Minibinder variants against an archaeal peptidyl-tRNA hydrolase

The target was peptidyl-tRNA hydrolase from Archaea.

Target sequence: MAYFDLRAADEYKLVVLVREDLKMTRGKIAAQTGHAVVNCLLSVMKKDSKSFERWTLNNQPIIVLRVNSEKELFEFKAILDAQSINNSVVCDAGRTEVEPGTITCMGIGPAAASVIDKITGELKML

Starting binder sequence: STPLTRGLASVAAFIKRVLRDDGEGGDPDEVQRNMMRAINLAVRLFIAAYQQGDEEAVRFFFELI

The predicted pose of the binder on its target:
């Protein structure tokens, strides 16, 4: 038997890991983060409406954390994939100071904060 | 143009102002807050467009950012 309690410690959030090593401008970070969030939402709105609804009930929190390399980002992706946690990697298509096809960030979730924090809780906020 | 499309155009203008950063070394905390404000608003408009089935507004969002 399972009890559902929306007041529980399972606040839902969406986390974006941004490569600080790329030295992207704030506007570029905003655009890349937007792509990451939208990609995650397109997936869960179709495949996991419960997670989307929980995230919305928690007022749609978005947290941006920094990583220092493409390698570190993909190490997190491997862990997330092993636990079947929704995620989406973003490649930059053009332009600015980064080369086309550069991996810039990854969206995670929306999912329970307790689950995401066990994986990313050591990372610093952007 | 729809109200959602106009809202997205306003978000695009706001994001462009954040990109500008004025070059005079504006307040870093205010720049960060404006960045997060832009992200949150864009995402909320995307959700509204998607849920209303407004394919023009959804495509406009992807072209905008």
């Amino acid at each position: 038997m399972a009890y559902f309690d929306l007041r529980a410690a399972d606040e839902y959030k969406l986390v974006v890991l941004v490569r600080e090593d790329l030295k992207m401008t704030r506007g570029k970070i905003a655009a890349q983060t937007g792509h990451a969030v939208v990609n995650c939402l397109l997936s869960v709105m179709k495949k996991d409406s419960k997670s989307f609804e929980r995230w919305t009930l928690n007022n749609q929190p978005i947290i941006v954390l920094r990583v220092n390399s493409e390698k570190e980002l993909f190490e997190f992706k491997a862990i997330l994939d092993a636990q079947s946690i929704n995620n989406s990697v973003v490649c930059d298509a053009g332009r600015t100071e980064v080369e086309p096809g550069t991996i810039t960030c990854m969206g995670i979730g929306p999912a329970a904060a307790s689950v995401i924090d066990k994986i990313t809780g050591e990372l610093k906020m952007l | 143009s729809t109200p959602l499309t106009r809202g997205l155009a306003s978000v695009a203008a706001f994001i462009k102002r954040v990109l500008r950063d004025d070059g005079e070394g504006g307040d870093p905390d205010e720049v960060q807050r404006n960045m997060m404000r832009a992200i949150n608003l864009a995402v909320r408009l995307f959700i509204a467009a998607y849920q209303q089935g407004d394919e023009e507004a959804v495509r406009f969002f992807f072209e905008l950012i």

All structures and binding changes were computational predictions, and none was measured.

In the first trial, the V31W variant kept its predicted recognition of the target, and the starting design remained the baseline. Binder V31, in helix 2, lay against target R26, as did the tryptophan. The larger ring found no new partner, while binder M35 lost contact with target R26 and binder I65 with target A31.

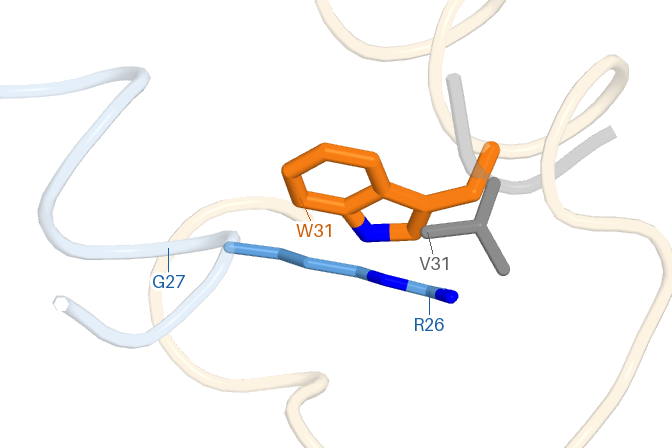
The V31W swap beside target R26 and G27, with the old side chain in gray, the new one in orange and target residues in blue. Dashes in these pictures mark polar contacts in a single prediction; the description keeps to bonds found in a majority of the models.

For N40K, predicted affinity stayed level with the baseline, and the swap was not kept. Binder N40, in helix 2, only grazed target Q60 and I62, and lysine grazed I62 alone. The position was probably too peripheral for added length and positive charge to matter.

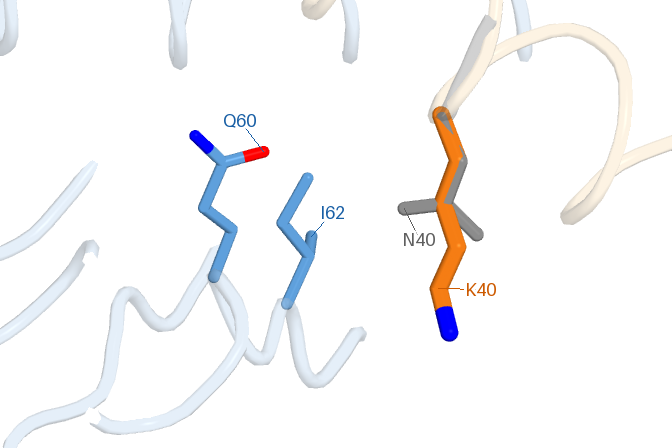
The N40K swap with target Q60 and I62.

The Y50I swap was unfavorable for predicted binding. Binder Y50, in helix 2, rested against the helical target residues L42 and M45, which isoleucine scarcely reached. Contacts of binder M35 with target I29 and binder F62 with target L42 also disappeared, so the cost may have reflected changes across the interface as well as the missing ring.

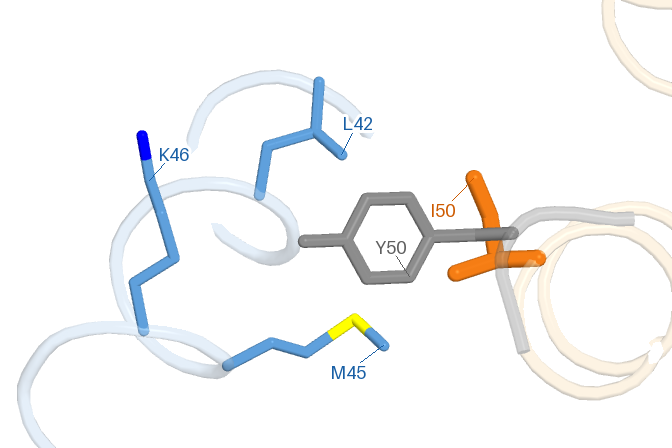
The Y50I swap with target L42, M45 and K46.

The model indicated severely impaired binding for V43M. Binder V43, in helix 2, sat against target V37 and I62, where a helix and a strand of the target came together. With methionine, the binder could not be placed reliably, leaving no new contacts to examine. Both side chains were hydrophobic, which suggested a lack of room for the longer one.

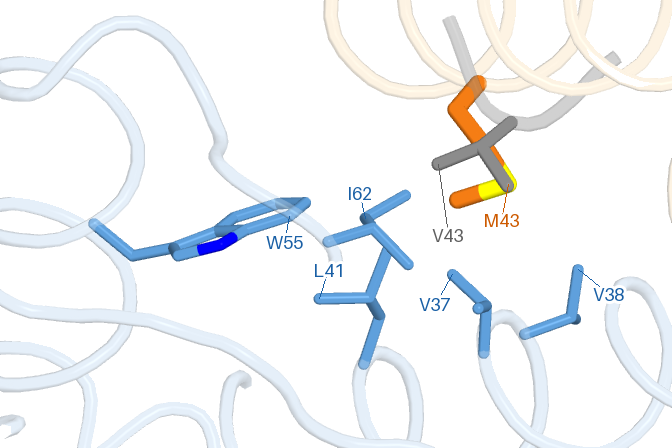
The V43M swap among target V37, V38, L41, W55 and I62.

In the Q51V variant, predicted recognition of the target was poorer. Binder Q51, in helix 2, brushed target M45 and F52, whereas valine made no consistent contact. Farther along the interface, binder M35 lost target R26, I29 and A30. A beta-branched residue, less suited to a helix than glutamine, may have altered how helix 2 was seated.

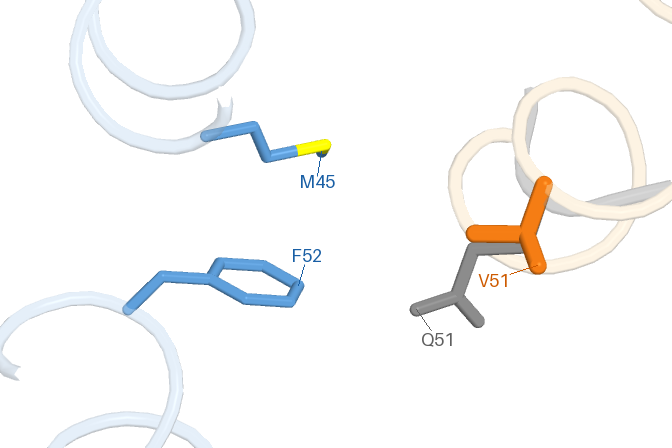
The Q51V swap with target M45 and F52.

For M35F, computed affinity remained close to that of the baseline, which was retained. Binder M35, in helix 2, contacted target R26, I29 and A30. Phenylalanine kept I29 and A30 and exchanged R26 for target L126, apparently an even trade of nonpolar surface.

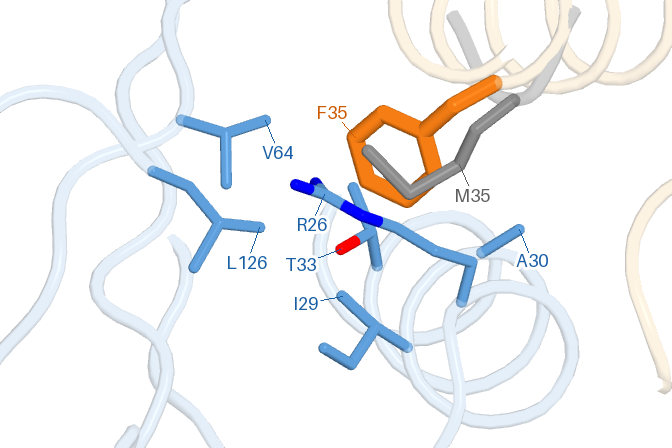
The M35F swap near target R26, I29, A30 and L126.

At the same position, M35D was strongly unfavorable for predicted binding. Methionine had covered target R26, I29 and A30, but the aspartate variant gave no dependable bound arrangement. The likely cost was placing a carboxylate against nonpolar I29 and A30, for which the nearby arginine apparently could not compensate.

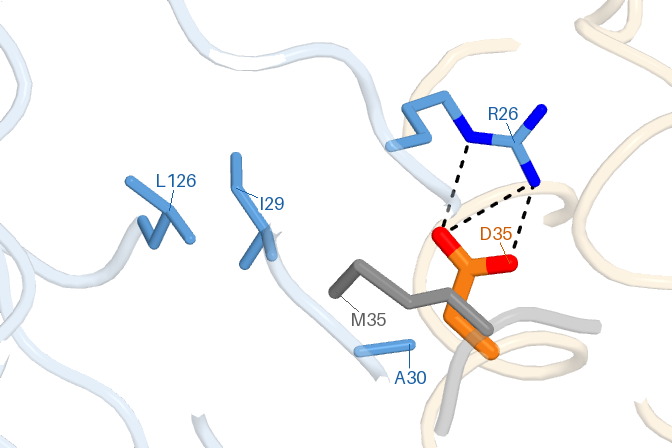
The M35D swap with target R26, I29, A30 and L126.

Modelling of F46M gave greatly impaired binding. The ring of binder F46, in helix 2, had lain across target V38 and L42, a helical turn apart, and with methionine the position of the binder became uncertain. Hydrophobicity alone therefore seemed insufficient, and the broad, rigid face of the ring probably mattered.

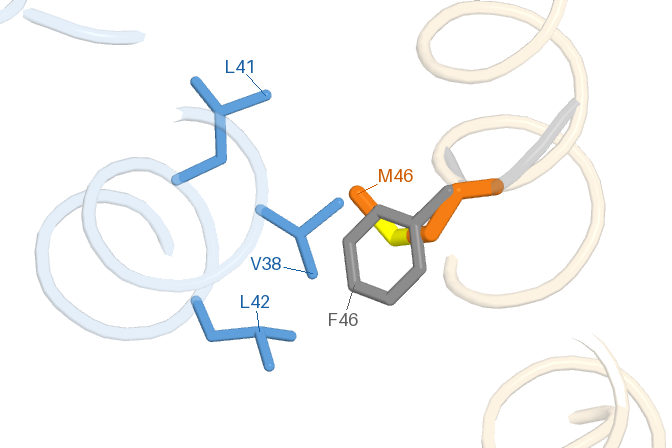
The F46M swap with target V38, L41 and L42.

In the F61E variant, recognition of the target was predicted to be poorer. Binder F61, in helix 3, leaned on target V38, while glutamate found no lasting partner. Binder F46 gained target L41, but binder F62 lost target L42. A charged side chain was presumably a poor cover for the nonpolar surface of V38.

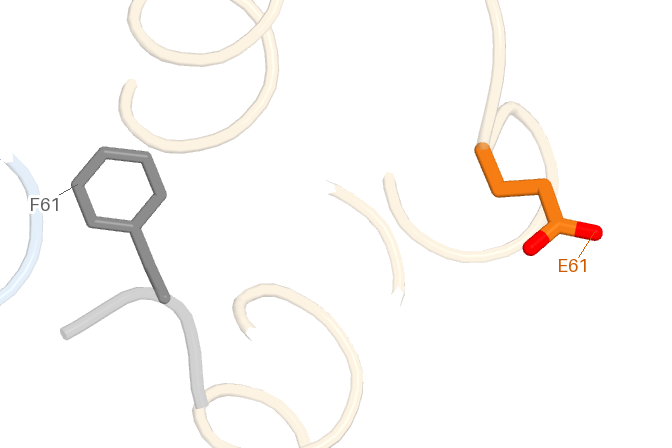
The F61E swap, with the old binder laid onto the new pose and no target residue close enough to be drawn.

For V31F, predicted affinity fell relative to the baseline. Phenylalanine met target R26 as valine had, while binder M35 lost R26 and binder M36 gained target I62. The contacts did not explain the decline, since the larger tryptophan had been tolerated here despite the same loss at M35.

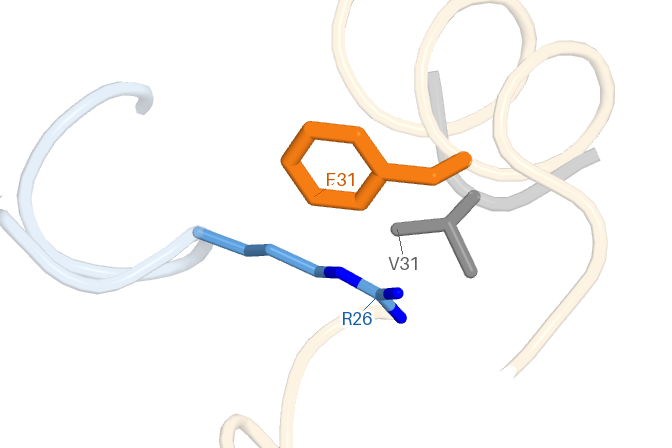
The V31F swap beside target R26.

The Q32W swap was favorable for predicted binding and became the new baseline. Binder Q32, in helix 2, had only skimmed target R26 and L126. Tryptophan settled against both and also reached target I29, A30 and the strand residue V64. Covering this largely nonpolar patch with an indole plausibly outweighed the contacts lost between binder M35 and target I29 and between binder V43 and target I62.

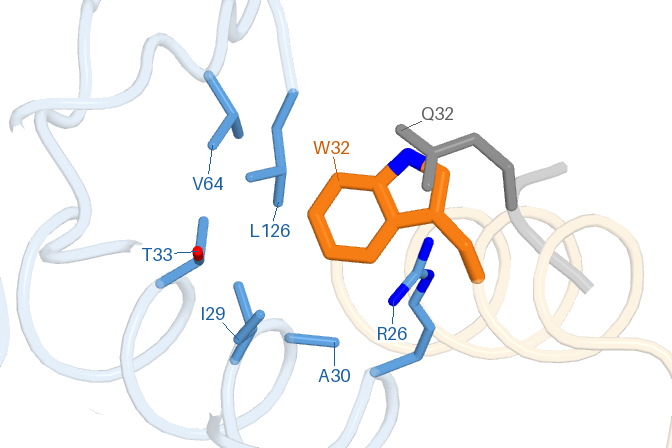
The Q32W swap among target R26, I29, A30, T33, V64 and L126.

On the Q32W baseline, the model showed essentially unaltered binding for M35S, which was not carried forward. Binder M35 had rested on target G27 and A30 in this background, and serine made only glancing contact with these and R26. Binder I65 gained a backbone hydrogen bond to target H35 and contact with target V38, while binder Q51 lost target M45 and binder F61 lost V38. Tolerance of serine suggested that charge, more than small size, had hurt M35D, although binder W32 may have cushioned the change.

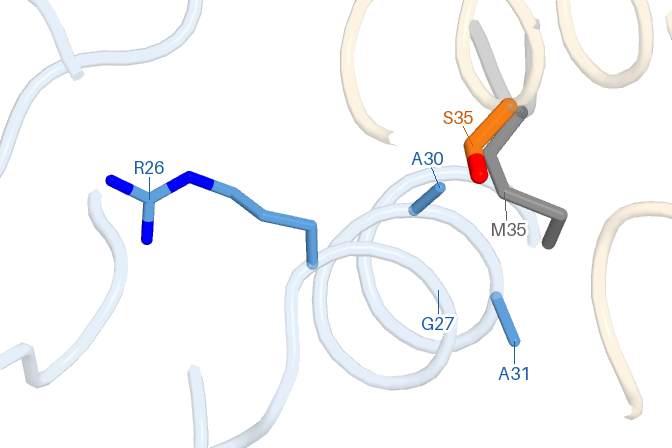
The M35S swap with target R26, G27, A30 and A31.

In the Y50V variant, predicted recognition was intact, and the baseline stayed as it was. Binder Y50 had contacted target L42 and M45, and valine retained only M45. The ring was thus dispensable in this setting, despite the earlier decline with isoleucine. The two trials used different baselines, so the effect of the side chain could not be separated from that of the background.

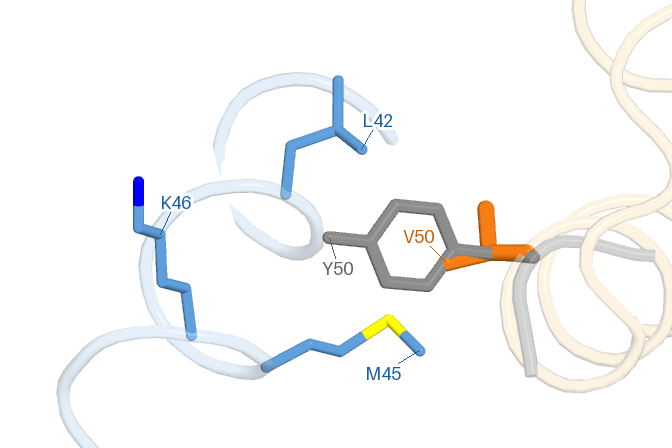
The Y50V swap with target L42, M45 and K46.

For L19A, predicted affinity rose sharply, making L19A+Q32W the baseline. Binder L19, in helix 1, had pressed against target G27, which alanine hardly reached. Binder F61 gained target G34, and binder I65 lost target H35. These modest changes did not by themselves explain so large a gain. One possibility was that leucine had crowded the target backbone at the glycine, and that trimming it let the binder settle more comfortably.

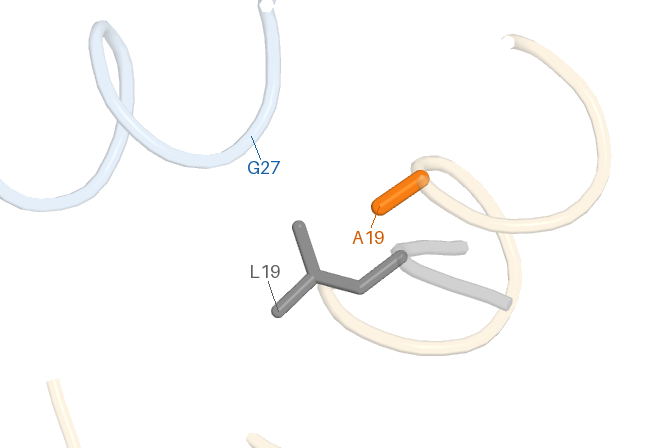
The L19A swap beside target G27.

The effect of F61T on computed binding was strongly unfavorable. Binder F61 had covered target G34 and V38, and threonine held no stable contact with the target. Binder W32, I39 and F62 gained target R26, G34 and L42, respectively, while binder M35 lost R26 and I39 lost target T33. Together with F61E, this suggested that a large nonpolar side chain was needed to reach the target helix from position 61.

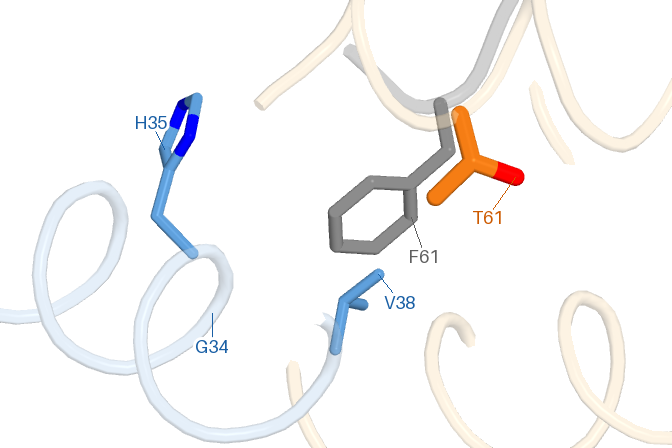
The F61T swap with target G34, H35 and V38.

The model returned improved binding for W32Q, which restored the starting glutamine and was kept. Binder W32 had lain against target I29, V64 and L126, whereas glutamine formed a hydrogen bond to target R26. Binder F62 also gained a backbone hydrogen bond to target R95, in a loop. Tryptophan had been preferred alongside binder L19, but glutamine was preferred alongside A19, perhaps because the smaller residue allowed a seating suited to these polar contacts.

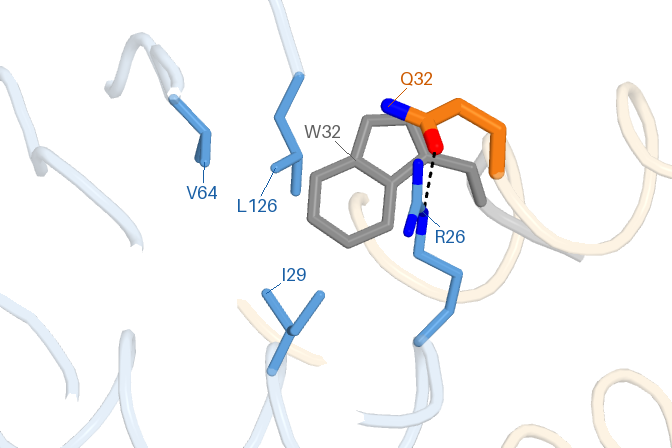
The W32Q swap with target R26, I29, V64 and L126.

The best design overall differed from the start by L19A alone. Its predicted binding was far better than that of the starting design, and its interface was modelled with confidence.

Final binder sequence: STPLTRGLASVAAFIKRVARDDGEGGDPDEVQRNMMRAINLAVRLFIAAYQQGDEEAVRFFFELI

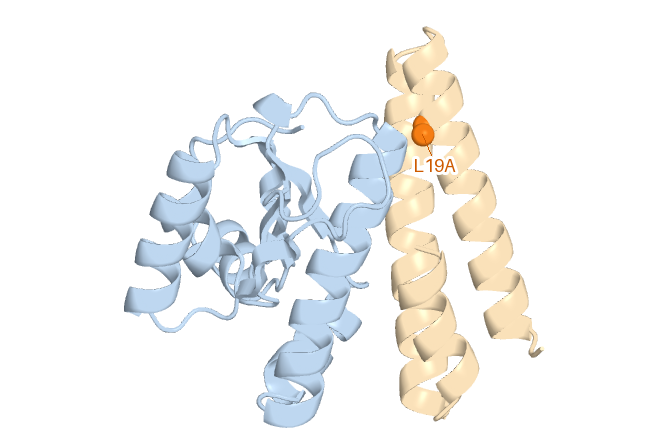
The whole final complex, with the target in pale blue, the binder in pale orange and the side chain changed by L19A as orange spheres.

Taken together, the predictions favored a largely hydrophobic binder face carried by helix 2 and supported by helix 3. The clearest preferences were for a compact valine at binder position 43 against target V37 and I62, and for aromatic rings at position 46 against target V38 and L42 and at position 61 against target G34, H35 and V38. Binder M36, I39 and I47 extended this face over target V64, A30, T33, L41, F52 and W55, but were not varied. A small side chain was favored at binder position 19, opposite target G27, and with it a glutamine at position 32 to bond with target R26. Binder D22 and R44, also untested, added hydrogen bonds to the backbone of target R26 and to target N59, respectively.

Binder position 35 accepted phenylalanine or serine, position 40 lysine, position 31 tryptophan and position 50 valine, each in the background tested and without gain. The predictions disfavored V31F, Y50I and Q51V, and they argued against methionine at position 43 or 46, an acidic residue at 35 or 61, and a small polar residue in place of the ring at 61.